# A minibinder for an *Anaeroplasma bactoclasticum* sigma factor

A tryptophan near the end of the target chain is the most distinctive residue of this site, which also includes hydrophobic helix faces and several lysines. The target is an RNA polymerase sigma-70 factor (ECF subfamily) from *Anaeroplasma bactoclasticum*, possibly a single domain of it.

Target sequence: MNLEKLVVDYKAGNEKSFDKIYKETLPLVKSAILNYITDKDTVLDLIQDTYLTFVEKKESYNSHSFSAWIYTVAKNKALDYLKKKKEVLMDTTDIIPDNSISPCLTYVINKLEPNLREVFLLKVLVGYSSKKVSTSLGIDVSLVNKYYYEAKEILRKELKDYEVKWI

Starting binder, 87 residues in four helices: MDFLEQLLKHVKAELEESGDDGDEAGAELYQLVKRLIDAFESGDVDEDDIKDFAKELKKSLRKFVNKSTNTLDFVFHLIYLVVPYDD

In silico complex, binder last:
Amino acid sequence: MNLEKLVVDYKAGNEKSFDKIYKETLPLVKSAILNYITDKDTVLDLIQDTYLTFVEKKESYNSHSFSAWIYTVAKNKALDYLKKKKEVLMDTTDIIPDNSISPCLTYVINKLEPNLREVFLLKVLVGYSSKKVSTSLGIDVSLVNKYYYEAKEILRKELKDYEVKWI
Amino acid sequence: MDFLEQLLKHVKAELEESGDDGDEAGAELYQLVKRLIDAFESGDVDEDDIKDFAKELKKSLRKFVNKSTNTLDFVFHLIYLVVPYDD
């Protein structure tokens, strides 16, 4: 099913289209958020907020690409959360506990510079080709390939053993 | 603990925590990992087999990770697999 057709159907009152939209876009929404946030409860909340924004703004949605739009919404939710978290820390002496999904996941993601991280997660988590990443981010395919290679080299170094021990 | 054994343990724990009903992607991943362990234990696994195993496991693991929000910890397993094999 074409994602744009699903969005049109949902706006026309077909509520069952929402579940398909959610399933089709959840990896992309997760990728956008994981660029900035690794706390499990926060990631779950921001995913919900992202789709609530879509539900609330479905009549005003007029973008060319729903994937691009919802990715941006999710990214902005994550950035807004970080801005508010920074303000809270300035107003309190207490350290907010880190409820990260996994210390290993947080460590790995934080080793990558933002440009590398964004390319890496789109390719690995979402499964985009380099061409799809290129069109989605507006950068050359050669630069996408360079960033992905660099990201893998950094992570290979940090994981001690780049060769998987199967047994 | 080896990669497949660690992954099997973690998938089993997730399936038990979430219950057995409705998690088709998790059941598929669990069965795949058991099959791969059996293949390695049989002792007839070459380099081409390992490349095929990596491709199949990556596909199944990505599907599992992307089915719901409660499988976010498994993103690390996906990354660990991709770094040496996804060229």

All structures and binding effects here are model predictions, not experimental findings. Each variant mutates the reference, the best binder so far, and is compared with it.

## Ser60Leu/Phe76Met

Binder Ser60, in helix 3, has no steady target contact, while Phe76, in helix 4, rests against target Cys104, Leu105, Val108 and Leu159. Does this pair leave the target bound more firmly in the model?

No, far less firmly, and the reference stays. The variant has no reliable pose, so there are no contacts to show which mutation is responsible.

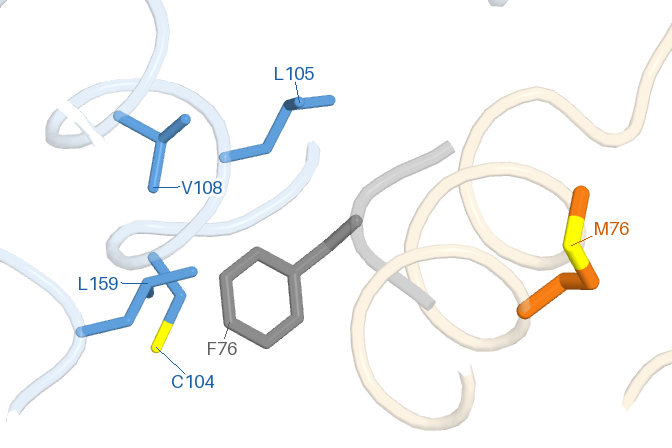
Phe76Met is laid onto the reference pose, with the old side chain gray, the new one orange, and target Cys104, Leu105, Val108 and Leu159 blue. Throughout, dashed lines are the polar contacts of just the one model drawn; the text follows the consensus of the predictions, so the two can differ.

## Val65Ile/Pro84Met

Binder Val65, in helix 3, hydrogen-bonds through its backbone to target Lys30. Pro84, in helix 4, only grazes target Val164. Is the pair expected to increase affinity?

Yes, an increase is expected, and this variant becomes the reference. Ile65 keeps the bond, Met84 reaches target Arg156, and binder Val83 gains target Phe120. Replacing proline may let the helix end settle closer, though either mutation could be responsible.

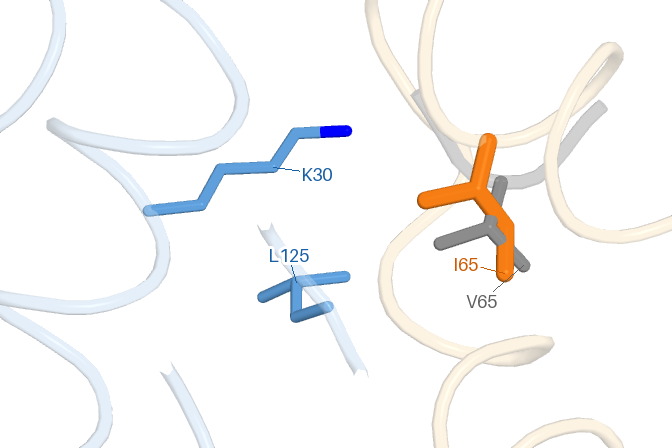
Val65Ile is shown with target Lys30 and Leu125.

## Ala54Phe/Val82Thr

Binder Ala54, in helix 3, touches target Trp166, and Val82, in helix 4, touches target Val124. Would these mutations tighten or loosen the predicted grip?

Neither, likely, so the reference stands. Phe54 has no steady target contact, while binder Gln6 picks up Trp166. Thr82 still meets Val124, probably because threonine preserves valine's branched shape.

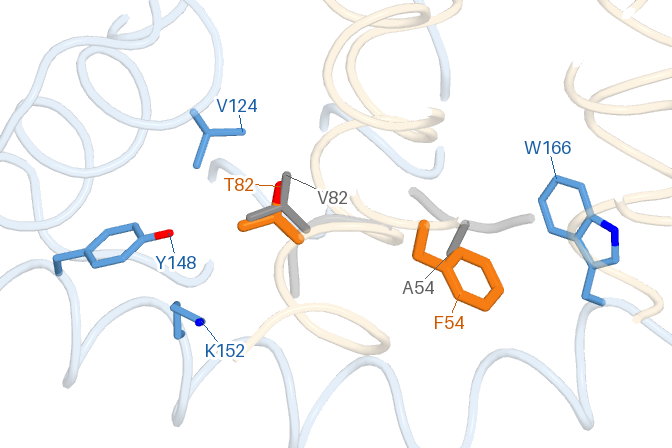
Val82Thr and Ala54Phe appear with target Val124, Tyr148, Lys152 and Trp166.

## Ser68Glu/Phe76Leu

Binder Ser68, in the loop before helix 4, brushes target Leu26 and Lys30. Phe76 covers target Cys104, Leu105, Val108, Leu159 and now Tyr162. With these mutations, would the modelled binder hold on more firmly?

No, about as firmly as before, and neither is kept. Glu68 bonds to target Lys30 through its backbone, and Leu76 retains only target Cys104 and Val108. A smaller hydrophobic side chain may suffice here, unless the new bond offsets a loss.

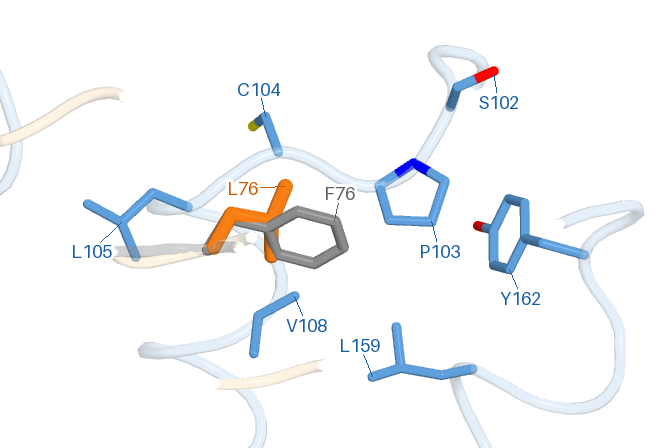
Phe76Leu is shown near target Cys104, Leu105, Val108, Leu159 and Tyr162.

## Leu4Tyr/Leu72Glu

Binder Leu4, in helix 1, lies against target Trp166 and Ile167, with a backbone hydrogen bond to the tryptophan. Leu72, in helix 4, contacts target Lys30, Val43, Leu44 and Ile101. Is this a predicted gain-of-affinity pair?

No, predicted affinity is essentially unchanged, and the reference stays. Tyr4 loses steady contact, and Glu72 lies against target Lys40 alone. The nearby positive charge may accommodate glutamate, but the contacts do not explain why so much lost packing costs so little.

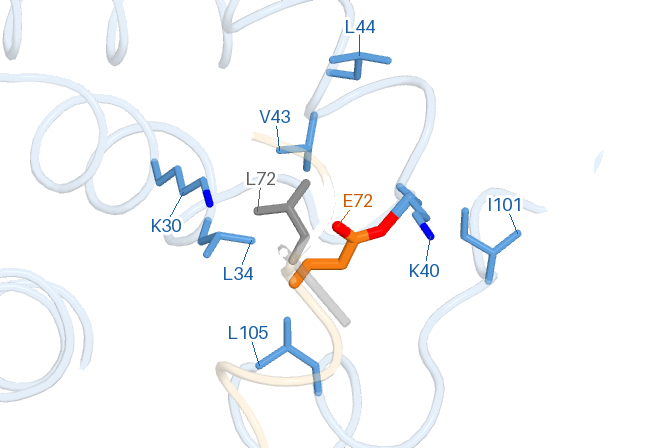
Leu72Glu appears with target Lys30, Lys40, Val43, Leu44 and Ile101.

## Ile79Arg/Val83Ile

In binder helix 4, Ile79 meets target Phe120. Val83 nestles among target Phe120, Leu155, Arg156 and Leu159, its backbone bonded to Arg156. Does the model have this variant binding more firmly?

No, much less firmly, so it is dropped. The pose changes: Arg79 lies against target Val124 and bonds to its backbone, while Ile83 shifts to target Val124 and Lys152, keeping the Arg156 bond. Both leave target Phe120, suggesting that this hydrophobic patch rejects the charge, the extra bulk, or both.

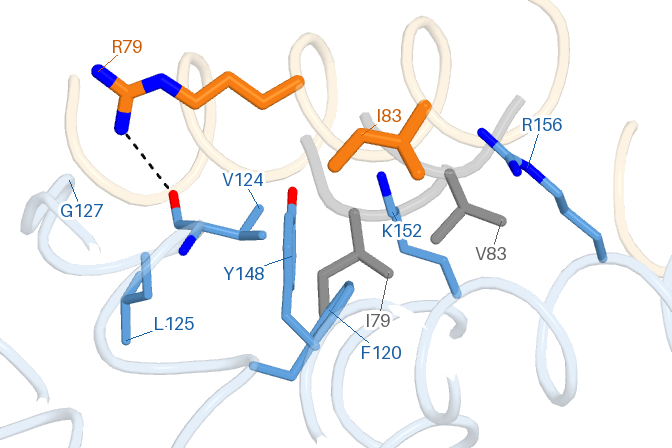
Val83Ile and Ile79Arg are shown with target Phe120, Val124, Lys152 and Arg156.

## Leu81Lys/Val83Ala

Binder Leu81, in helix 4, touches target Trp166, and Val83 occupies the patch around target Phe120 and Leu155. Is an increase in affinity expected?

No, a large decrease is expected, and the reference holds. No dependable pose emerges. Alanine may underfill the patch, and lysine may disturb the packing near the tryptophan, but their effects cannot be separated.

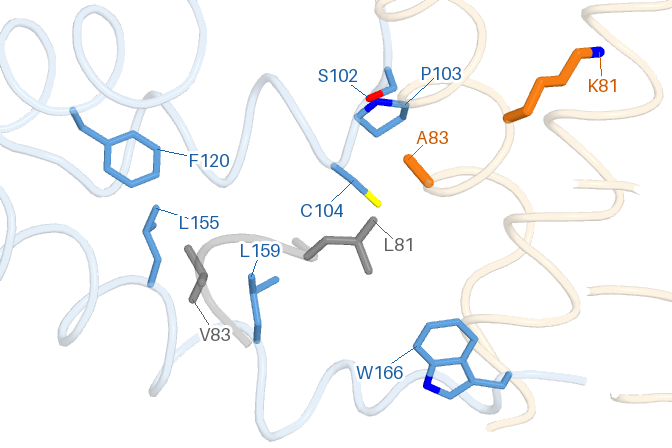
Val83Ala and Leu81Lys are laid onto the reference pose, with target Phe120, Leu155, Leu159 and Trp166.

## Phe40Leu/Val82Tyr

Binder Phe40, in helix 2, contacts target Trp166 and Ile167, while Val82 sits against target Val124. Would the predicted grip tighten or loosen?

Probably neither, and the reference is unchanged. Leu40 loses steady contact. Tyr82 keeps Val124 and adds a backbone bond to target Lys152, and binder Asp86 gains a salt bridge to target Arg156. Since both threonine and tyrosine fit, position 82 probably has room to spare.

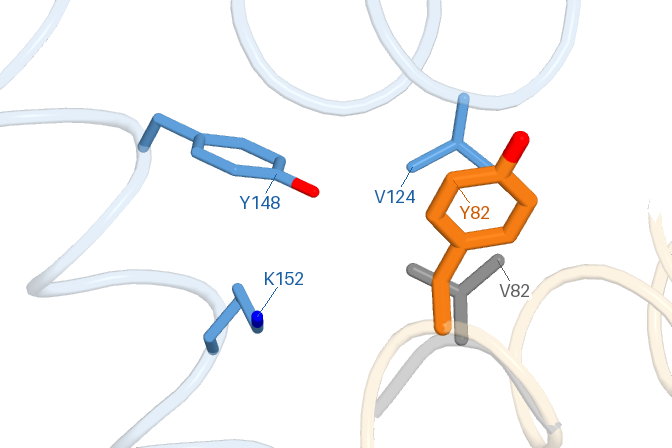
Val82Tyr appears beside target Val124, Tyr148 and Lys152.

## Ile50Trp/Thr71Trp

Binder Ile50, in helix 3, touches target Trp166, and Thr71, in the loop, hydrogen-bonds to target Lys30. Given tryptophan at both positions, would the modelled binder hold on more firmly?

No, about as firmly, so neither is carried forward. Trp50 makes no steady target contact, while Trp71 trades the hydrogen bond for packing against target Lys30 and Val43. Gains and losses may simply cancel.

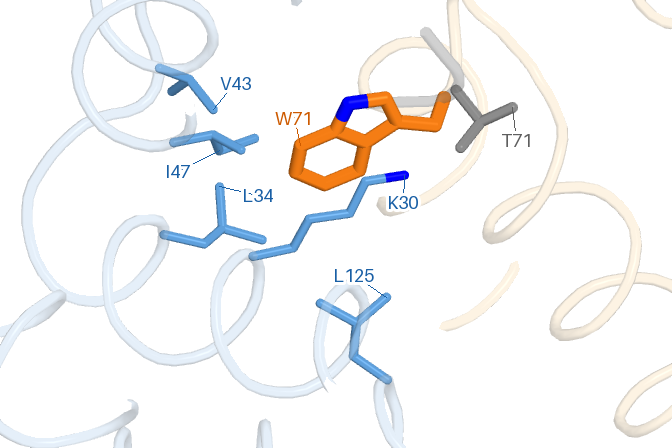
Thr71Trp is shown with target Lys30, Leu34, Val43 and Ile47.

## Tyr80Ile/Asp86Pro

Binder Tyr80, in helix 4, rests on target Leu159 and Val164 and bonds to the latter's backbone. Asp86, in the tail, forms a salt bridge with target Lys152. Does this pair bring a predicted gain in affinity?

No, it stays about level, and the reference remains. Ile80 meets target Tyr162 instead, and Pro86 only skims Lys152. The lost polar bonds may be worth little because water competes for the same groups.

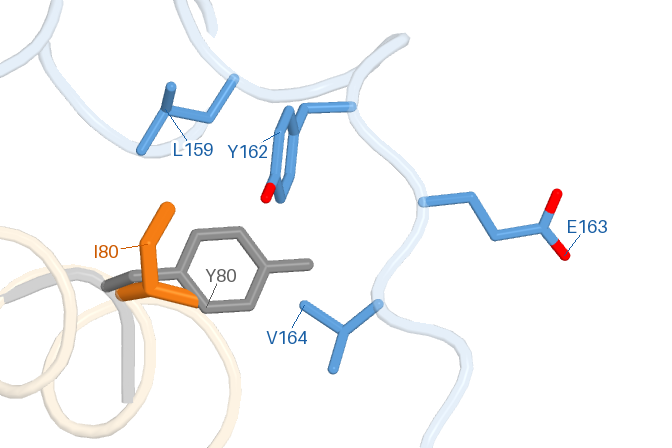
Tyr80Ile appears with target Leu159, Tyr162, Glu163 and Val164.

## Leu7Phe/Phe76Met

Binder Leu7, in helix 1, has no steady target contact. Phe76 sits on the patch around target Cys104, Val108 and Tyr162. Is the target predicted to be bound more firmly with this pair?

Yes, more firmly, and this is the new reference. Phe7 reaches target Trp166, and Met76 keeps most of the patch while exchanging Tyr162 for Trp166. An aromatic ring and a flexible hydrophobic chain plausibly suit the tryptophan, though neither is tested alone. Met76 is evidently compatible with the site, so the poor result of Ser60Leu/Phe76Met may stem from Leu60 or from the different background.

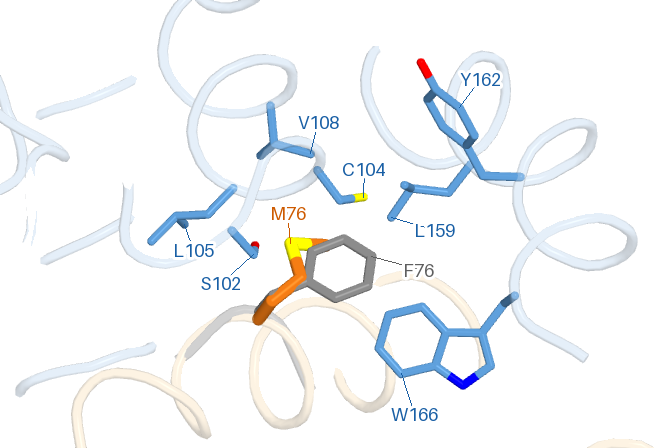
Phe76Met is shown with target Cys104, Leu105, Val108, Leu159 and Trp166.

## Thr69Pro/Thr71Gln

In the binder loop, Thr69 contacts target Leu26, Leu44 and Ile47, and Thr71 bonds to target Lys30. Should these mutations be expected to raise affinity?

Yes, a rise is expected, and the variant becomes the reference. Pro69 keeps Leu26 and Leu44, while Gln71 has no steady contact. Elsewhere, binder Arg62 gains packing with target Leu125, and binder Leu72 with target Lys40. Proline may stiffen the loop in a useful shape, but the contacts alone do not explain the gain.

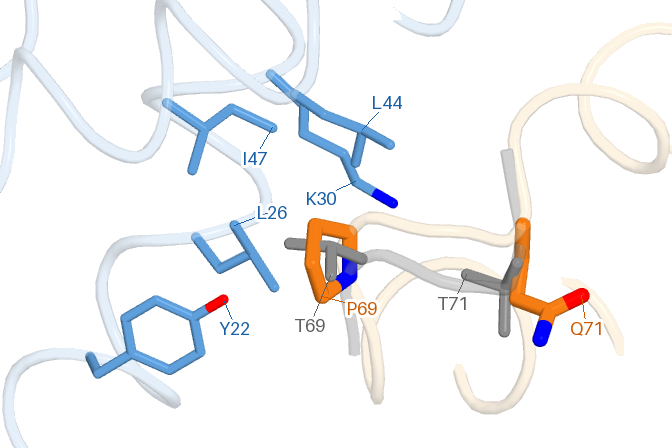
Thr69Pro and Thr71Gln appear with target Leu26, Lys30, Leu44 and Ile47.

## Ala27Val/Lys58Ile

Neither binder Ala27, in helix 2, nor Lys58, in helix 3, steadily touches the target. Would mutating them tighten or loosen the modelled grip?

Neither, it seems, and the reference stays. Val27 and Ile58 also lack steady contact, so their added hydrophobic surface presumably has nothing on the target to cover.

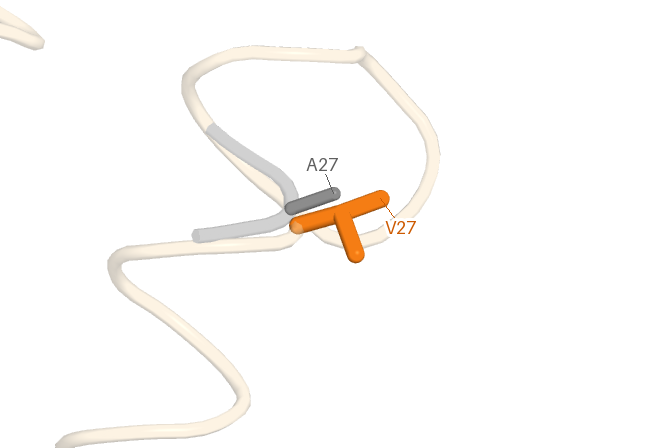
Ala27Val is shown with no target residue close enough to draw.

## Gln31Asp/His77Tyr

Binder Gln31, in helix 2, makes no steady target contact, while His77, in helix 4, lies against target Trp166. Would a binder with these mutations hold on more firmly in the model?

No, less firmly, and both are discarded. Neither new residue steadily touches the target, and binder Phe7 also loses Trp166, although binder Phe3 gains it. Aspartate is a poor helix former and might unsettle the fold, but this pair cannot establish that.

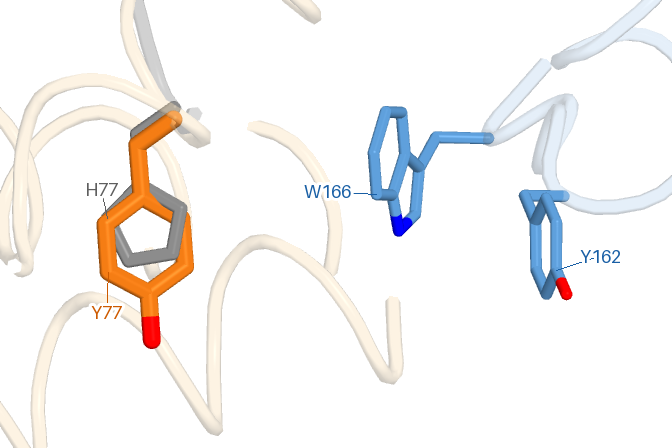
His77Tyr appears with target Tyr162 and Trp166.

## Glu14Lys/His77Tyr

Binder Glu14, in helix 1, has no steady target contact, and His77 again starts against target Trp166. Is this pairing a predicted gain in affinity?

No, predicted affinity is about unchanged, so the reference stands. Lys14 finds no steady contact, but Tyr77 keeps Trp166 this time. Tyrosine therefore seems tolerable here, which points tentatively to Asp31, alone or with Tyr77, as the cause of the previous decline.

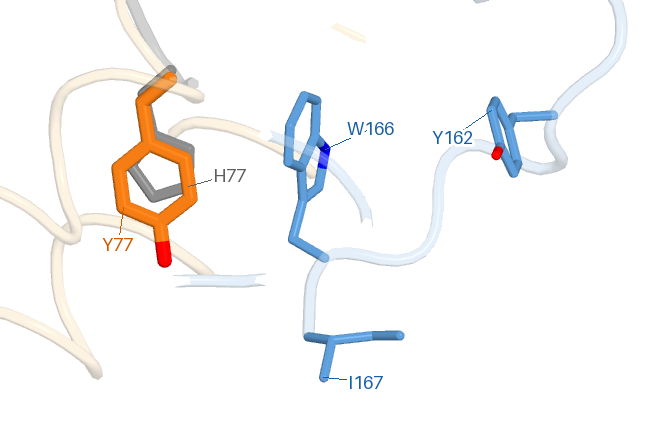
His77Tyr is shown with target Tyr162, Trp166 and Ile167.

## Ser68Met/Leu72Val

Binder Ser68 now bonds through its backbone to target Lys30, and Leu72 touches target Leu34, Lys40 and Val43. Does the pair leave the target more firmly bound in the prediction?

No, about as firmly, and the reference is kept. Val72 gives up Leu34 but retains the others. Met68 preserves the bond, as glutamate also allows, probably because a backbone interaction asks little of the side chain.

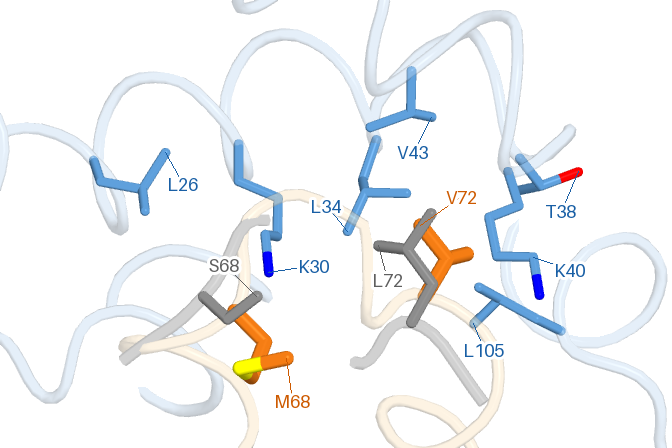
Leu72Val and Ser68Met appear with target Lys30, Leu34, Lys40 and Val43.

## Phe3Met/Lys67Leu

Binder Phe3, in helix 1, rests on target Glu163 and Ile167, and Lys67, in helix 3, just brushes target Leu26. Are these mutations expected to increase affinity?

No, a large decrease is expected, and the reference stays. The model finds no trustworthy pose. Losing the aromatic ring or replacing a surface charge with leucine could each matter, but no contacts are available to decide.

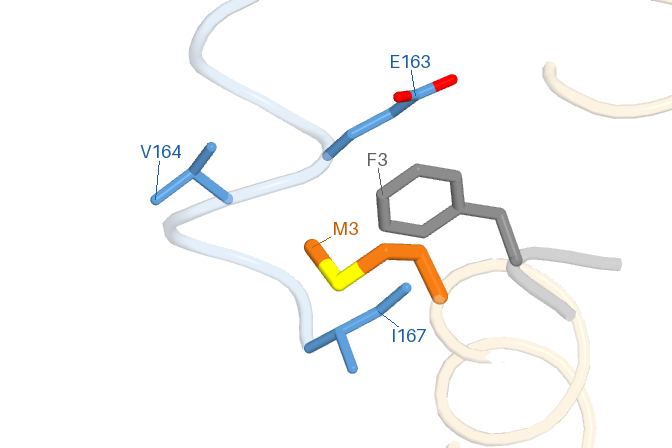
Phe3Met is laid onto the reference pose beside target Glu163, Val164 and Ile167.

## What the predictions favor

The best design is the Thr69Pro/Thr71Gln variant, which carries Leu7Phe/Val65Ile/Thr69Pro/Thr71Gln/Phe76Met/Pro84Met in all. It is predicted to bind far better than the starting design, with a confidently modelled interface.

Final sequence: MDFLEQFLKHVKAELEESGDDGDEAGAELYQLVKRLIDAFESGDVDEDDIKDFAKELKKSLRKFINKSPNQLDFVMHLIYLVVMYDD

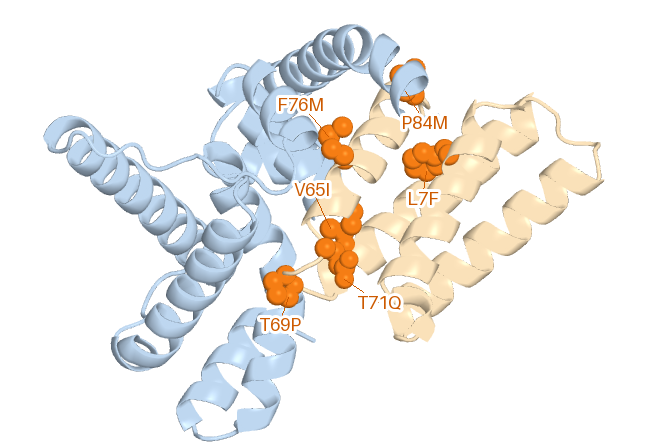
The final complex shows the target in pale blue, the binder in pale orange, and side chains that differ from the start as orange spheres.

The predictions favor a hydrophobic face on binder helix 4. Ile79 and Val83 cover target Phe120 and its neighbors, and Leu78 and Val82 meet target Val124. Binder position 76 accepts methionine, phenylalanine or leucine against target Cys104 and Val108. At the target's tail, ring-bearing side chains are favored, with binder Phe7, His10 and His77 on target Trp166 and binder Phe3 on target Ile167.

Around the loop, the favored design places binder Pro69 against target Leu26 and Leu44. The backbones of binder residues 65 and 68 bond to target Lys30, while binder Arg62 and Asn66 bond to the backbones of target Val124 and Leu125. Binder positions 68, 71, 72 and 82 tolerate varied side chains.

Because every mutation comes paired, the warnings are provisional. The predictions argue against charge at binder positions 79 and 81, resizing Val83, replacing Phe3, and introducing Asp31, Leu60 or Leu67.